# Mutating a helical minibinder against a Burkholderiales GGDEF protein

Our starting design was a 94-residue minibinder that laid two helices against a largely helical surface of its target, a GGDEF domain-containing protein from Burkholderiales. Every structure and every outcome that follows was computed, and none was measured.

Target sequence: MHFKEANAMRQALLQASVTLRKSQYNAHHDSLTGLPNRTLFHHSIVQNLALCDRNRQELCILFIDLDGFKAVNDALGHAAGDQLLREVSQRIAKACRASDICARLGGDEFAVALIHSDLEHSRMFANQLVERVSQPYLIGGNQAEVSASIGVSHFPSTATDVDTLLHKADHAMYRAKAAGKGRVCTAT

Starting binder: GADDVRRAREYLAFLRGALKFFQESRANIKMSIKIVKFSMESMGRPDEAGLQYNKNMLKNVKGLIALTQRQQRIWRPKLPEAIAEYRRELAAAN

The predicted pose of the binder on its target:
Amino acid sequence: MHFKEANAMRQALLQASVTLRKSQYNAHHDSLTGLPNRTLFHHSIVQNLALCDRNRQELCILFIDLDGFKAVNDALGHAAGDQLLREVSQRIAKACRASDICARLGGDEFAVALIHSDLEHSRMFANQLVERVSQPYLIGGNQAEVSASIGVSHFPSTATDVDTLLHKADHAMYRAKAAGKGRVCTAT
Amino acid sequence: GADDVRRAREYLAFLRGALKFFQESRANIKMSIKIVKFSMESMGRPDEAGLQYNKNMLKNVKGLIALTQRQQRIWRPKLPEAIAEYRRELAAAN
């Protein structure tokens, strides 16, 4: 009985399983920062909102846009911009608790879901986050600075469905930008 | 011999595990496609690259399932054949 072909097939299937597992991880995480991506963030909100609704608990969604990121890319190059995004992601993730969801949605946009959090606590968290993100960065011996504009929406007072919560957080973020940037706006 | 029986049994056990893993992976990828489509609609942002990435993984895992099932069809009859041969070897040695 000839096992050479079986052994070769076993090794090929093992390698394929490793590659497939890595590809599945990459489908849900941002390759630059390692944070959850847009897809995983959205899915996490759907699941946690259902749990919060059942258990009469609250959550807040924060949409975060970096102010001045393009200028950093223009002045210091894309490699420096990428390093800035990694460091911003670390500051945001460090502020979050294990139950919270921190994500990068693409470009200079981030999101946070604060699970079991009321609007008052979430506004305080968002303001502290603006402060932390605004502190200087040292990137390749060059000092860089950005600011953050944050929109906050709250389950259940802002809305009770995922789509409306996300859209209102996004709209509040753009109001923060229009109001002068570097600040937090709460959805209405 | 005994070694052939052991090797055939081990390979079939490996194929069962691989098939289970690939089938579970297919289910997860199908769910990811649904989530990407829903996210694109909900957040109003195109993500055709993410959608295509998941569709390509789905195609690949379907191929791996078919390949694993073909290996099972080839090797399932080889185990009883190996057992029968081993029994003939034992009888001839006595």

The binder's first helix ran along the target's N-terminal helix, with Tyr11, Phe14, Phe21 and Phe22 covering the target's surface from Ala6 to Arg21. It then continued past the target's His28, Thr39, His42 and His43. The binder's second helix came back alongside, from Tyr53 by the target's Ala27 to Trp75 at the target's N-terminus.

Each mutant was built on the best design so far, which we call the template, and compared with it.

## R7K + W75Y

R7K + W75Y, within the binding region, had a neutral predicted influence on binding, and neither mutation was kept. In the first helix, Lys7 lay against the target's Phe3 as arginine had. In the second, Trp75 had covered the target's Met1, Phe3 and Ala6. The smaller tyrosine kept Ala6 and hydrogen-bonded to the backbone of the target's His2, perhaps offsetting the lost packing.

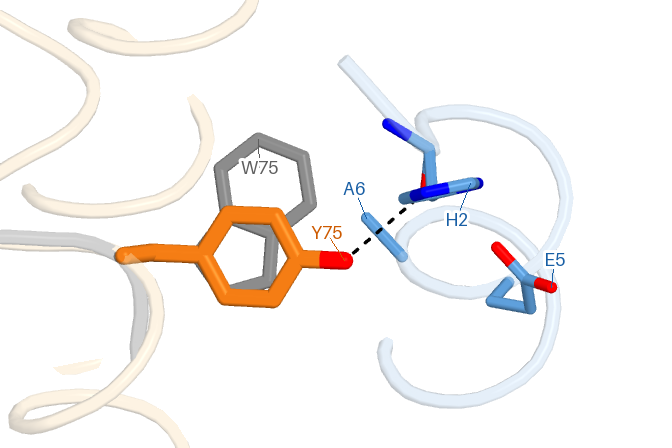
W75Y near the target's His2, Glu5 and Ala6, with the old binder overlaid on the new pose, the old side chain gray, the new one orange and target residues blue. In every panel, a dashed line is a polar contact in that particular model; the discussion ignores those that don't recur across predictions.

## S32D

With S32D, the binder was predicted to outperform the template, and this mutant took its place. Ser32, in the first helix, had hydrogen-bonded to the target's His28. Aspartate kept that bond, added one to the target's His43 and rested against its Thr39. A carboxylate can accept hydrogen bonds on both oxygens, so bridging the histidines probably explained the gain, although contacts also shifted elsewhere.

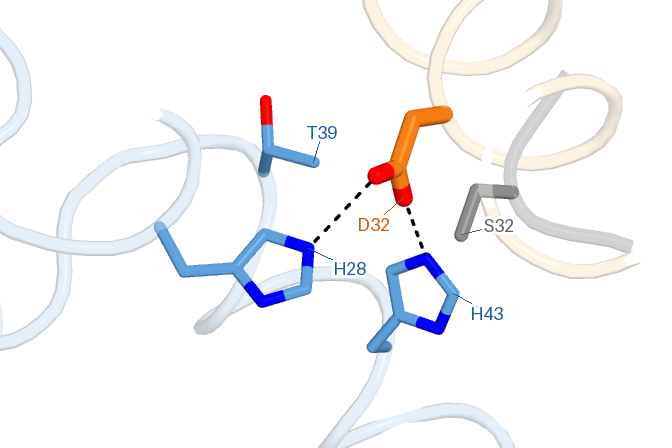
S32D with the target's His28, Thr39 and His43.

## A8I

The predicted affinity with A8I roughly equalled the template's, so alanine stayed. Both side chains, early in the first helix, touched the target's Phe3. The larger isoleucine found no new partner, suggesting that extra hydrophobic bulk had little to do here.

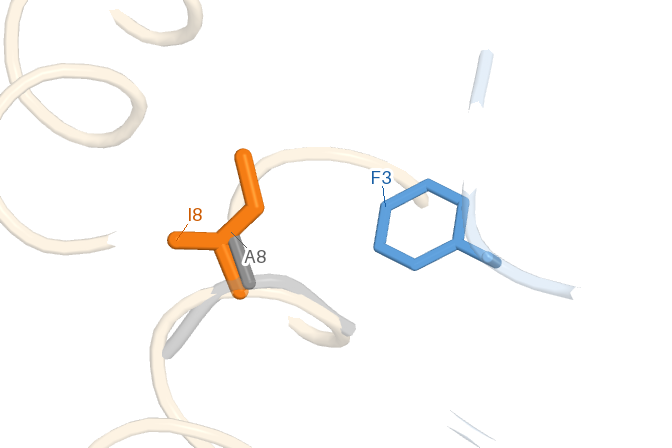
A8I beside the target's Phe3.

## L67I

L67I, in the second helix, had a neutral effect on modelled binding and was set aside. Isoleucine leaned on the target's Met9 just as leucine had. That flexible methionine apparently accommodated either branching pattern.

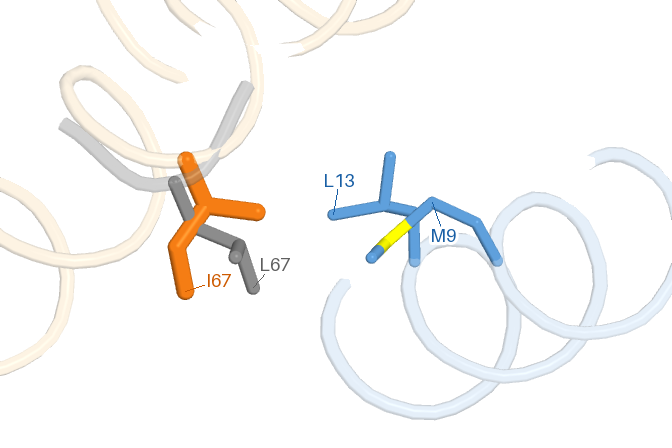
L67I with the target's Met9 and Leu13.

## R7L

When we assessed R7L, the binder performed like the template in the prediction, and arginine remained. Leucine preserved the contact with the target's Phe3. Arginine, lysine and leucine all offer an aliphatic stretch to an aromatic ring, so the charge at binder position 7 seemed dispensable.

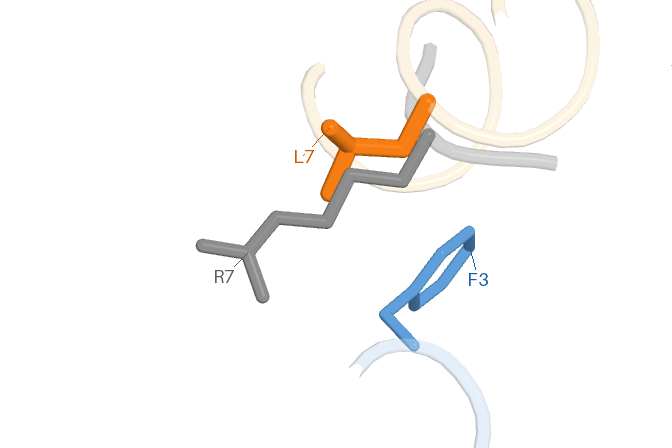
R7L against the target's Phe3.

## N28T + Q69K

The computed affinity with N28T + Q69K exceeded the template's, and both mutations were carried forward. In the first helix, Asn28 had only grazed the target's Gln24, and threonine grazed both Gln24 and the target's His28. Position 69, in the second helix, had no lasting contact with the target as either glutamine or lysine. These contacts did not explain the gain, and we could not credit either mutation alone.

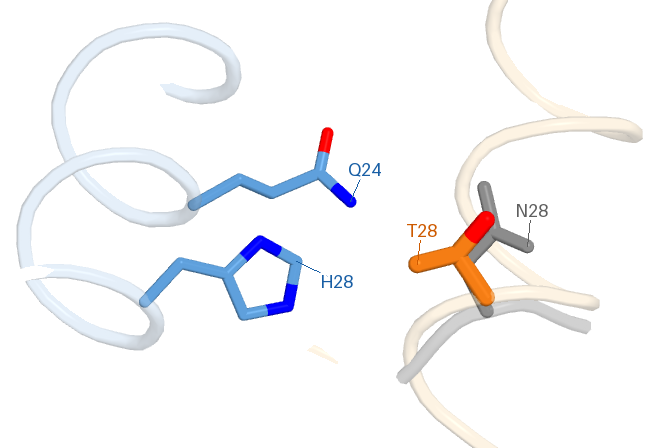
N28T near the target's Gln24 and His28.

## S39W

S39W, late in the first helix, favored predicted binding, and the mutant became the template. In the previous template, Ser39 had hydrogen-bonded to the target's Arg38. Tryptophan instead packed against Arg38, reached the target's hydrophobic Phe63, Leu105 and Leu166, and hydrogen-bonded to its His42. Nearby, the backbone of the binder's Arg45 gained a hydrogen bond to Arg38, and the two positive charges were no longer close. A broad aromatic ring plausibly filled space that serine had left open.

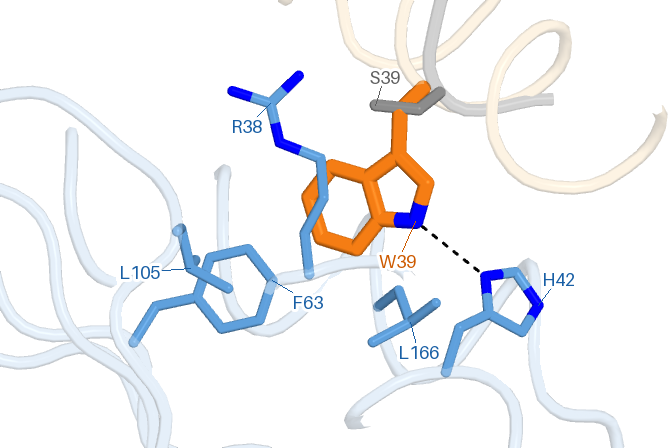
S39W among the target's Arg38, His42, Phe63, Leu105 and Leu166.

## T28Y + M43S

With T28Y + M43S, the binder was predicted to underperform the template, and both first-helix mutations were dropped. Tyr28 packed against the target's His28 and His43, which threonine had merely brushed. Met43, however, had nestled among the target's Phe63, Leu166, His167 and Asp170, and the short, polar serine held none of them. The binder's Trp39 also lost the target's Leu105, and the binder's Arg45 again came close to the like charge of the target's Arg38. Losing the methionine was the likelier cause, but neither mutation was tested alone.

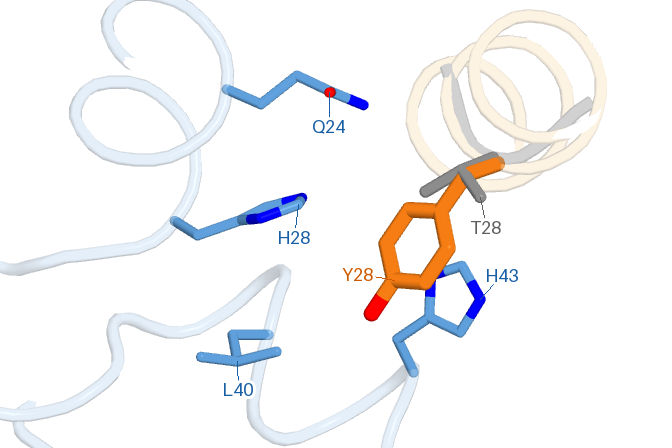
T28Y with the target's Gln24, His28, Leu40 and His43.

## S42I

The expected affinity with S42I was about level with the template's, so serine stayed. Both residues, near the end of the first helix, only skimmed the target's His167. The added hydrophobic surface seemed too peripheral to be of use.

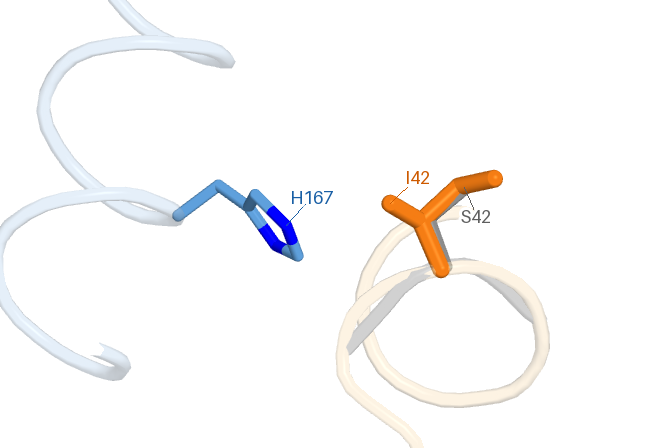
S42I near the target's His167.

## N54L

N54L, in the second helix, was neutral for predicted binding and was not adopted. Leucine, like asparagine, scarcely reached the target's Ala27. With so little contact, polarity apparently mattered little.

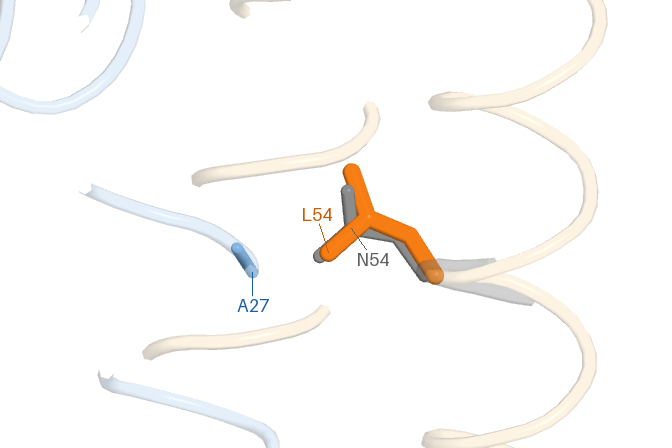
N54L near the target's Ala27.

## A8H

Assessed with A8H, the binder performed much like the template in the model, and alanine again remained. Histidine kept the target's Phe3 and also reached its Met1, while the binder's Asp4 lost touch with Phe3. Small, branched and aromatic side chains had now all fared alike at binder position 8.

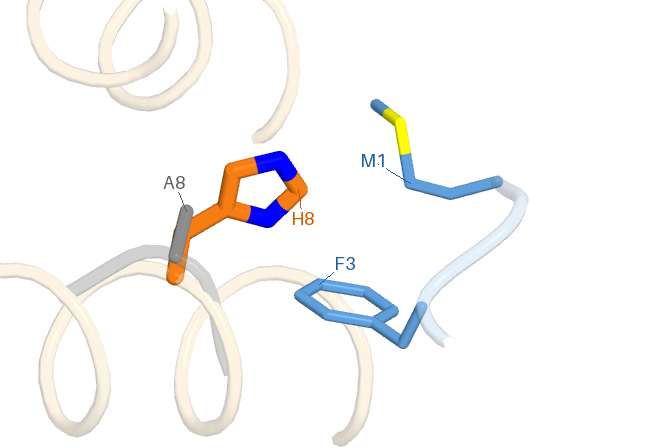
A8H with the target's Met1 and Phe3.

## W39F

The predicted affinity with W39F about matched the template's, and tryptophan was retained. Phenylalanine packed against the target's Arg38 and His42, but gave up the hydrogen bond and the reach to the target's Phe63, Leu105 and Leu166. The binder's Phe38 picked up Leu166. This refined our reading of S39W: an aromatic ring beside Arg38 and His42 seemed sufficient, without tryptophan's deeper contacts.

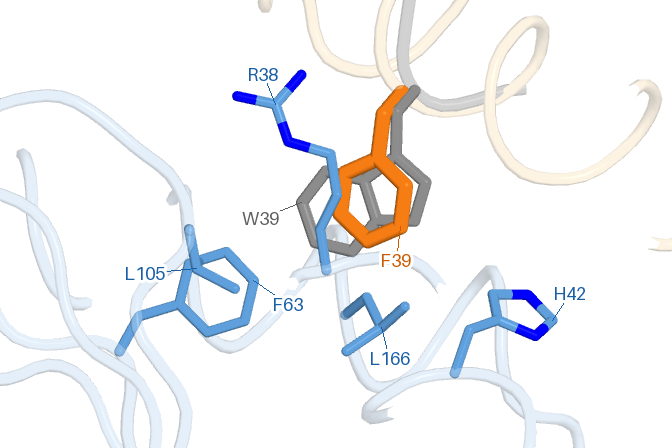
W39F with the target's Arg38, His42, Phe63, Leu105 and Leu166.

## Q71A

Q71A, in the second helix, left modelled binding about unchanged and was not kept. Gln71 had rested on the target's Met9, which alanine could hardly reach. That contact apparently contributed little, perhaps because the binder's Tyr11 and Leu67 also covered Met9.

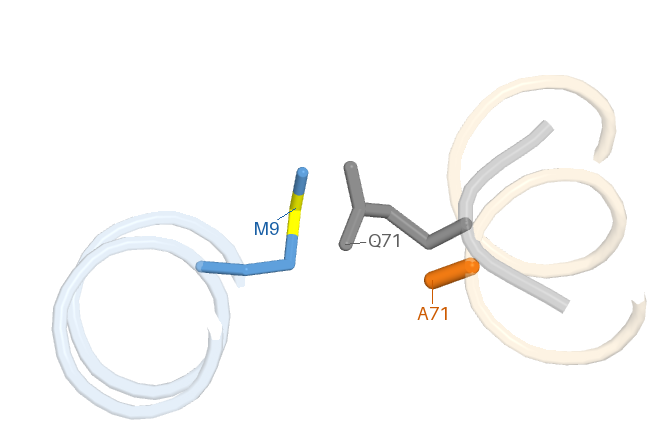
Q71A beside the target's Met9.

## Y11F

With Y11F, the binder was computed to perform like the template, so tyrosine stayed. In the first helix, phenylalanine lay on the same target residues, Ala6, Met9 and Arg10. The ring seemed to provide the packing, with no need for the hydroxyl.

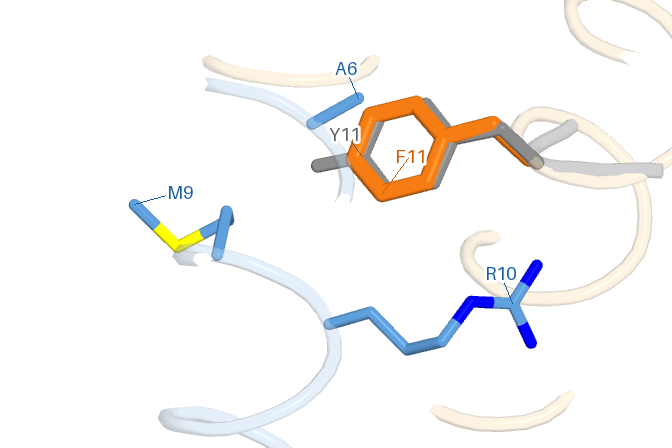
Y11F against the target's Ala6, Met9 and Arg10.

## Q71Y

The modelled affinity with Q71Y was close to the template's, and glutamine remained. Tyrosine kept the contact with the target's Met9 and hydrogen-bonded to its Glu5. Meanwhile the binder's Tyr11 lost Met9 and bonded to the backbone of the target's Ala6. Neither trimming nor enlarging binder position 71 had mattered, suggesting a tolerant edge of the interface.

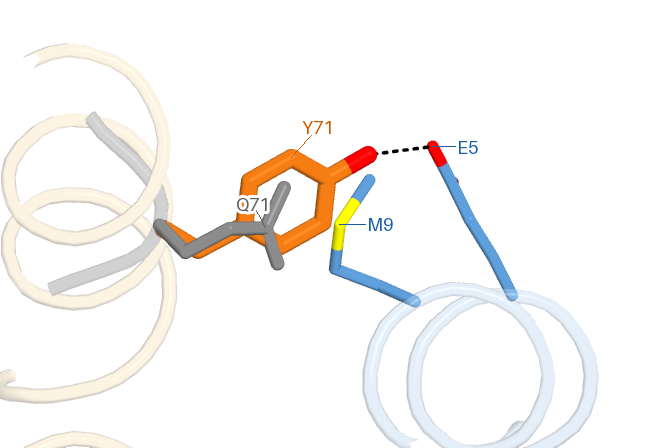
Q71Y with the target's Glu5 and Met9.

## R45Y

R45Y, in the loop after the first helix, had a neutral predicted influence on binding and was not taken forward. Arg45 had formed salt bridges with the target's Glu109 and Asp170, and had met its Arg38 through packing and a backbone hydrogen bond. Tyrosine packed against the target's Arg38, Leu105 and Glu109 and hydrogen-bonded to Glu109, while the binder's Asp47 gained a salt bridge to Arg38. One set of interactions appeared to substitute for the other.

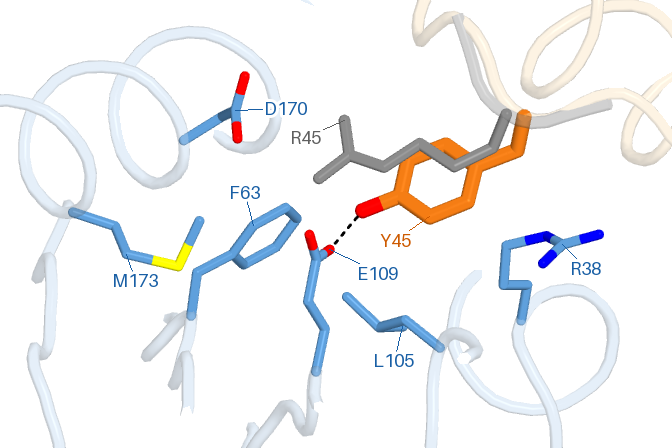
R45Y among the target's Arg38, Phe63, Leu105, Glu109, Asp170 and Met173.

## The resulting design

The best design overall carried N28T + S32D + S39W + Q69K. It was predicted to be far better than the starting design, and its interface was modelled with confidence.

Final binder: GADDVRRAREYLAFLRGALKFFQESRATIKMDIKIVKFWMESMGRPDEAGLQYNKNMLKNVKGLIALTKRQQRIWRPKLPEAIAEYRRELAAAN

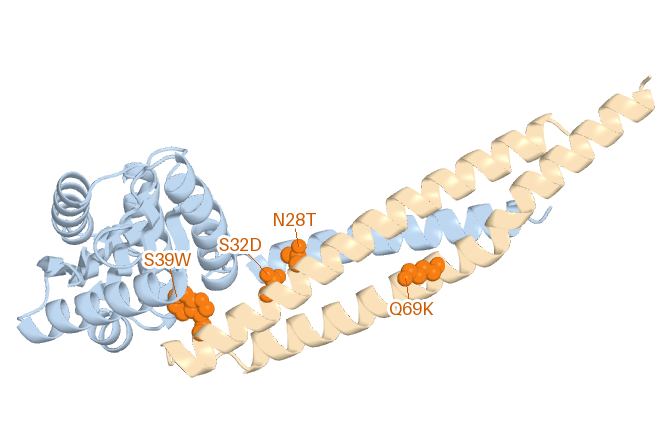
The whole final complex, with the target pale blue, the binder pale orange and the side chains that differ from the start as orange spheres.

## What this target wants from a binder

The predictions favored a long hydrophobic face against the target's N-terminal helix. The binder supplied it with a ring at position 11, either tyrosine or phenylalanine, together with Phe14, Phe21, Phe22, Val61 and Leu64. Those last five were never mutated, so their importance was inferred from contacts alone.

The gains we could assign came farther along the first helix. At binder position 32, the predictions favored aspartate bridging the target's His28 and His43. At position 39, they favored an aromatic ring beside the target's Arg38 and His42, with tryptophan and phenylalanine about equal. A long hydrophobic side chain at position 43, reaching the target's Phe63 and Leu166, probably mattered too. At position 45, either arginine or tyrosine could engage the target's Glu109. The binder's Thr28 and Lys69 were supported only as a pair.

The predictions argued against returning to serine at binder positions 32 or 39, and against combining Tyr28 with Ser43. The substitutions tried at positions 7, 8, 42, 54, 67, 71 and 75 brought no clear predicted benefit, even when they added bulk or a hydrogen bond.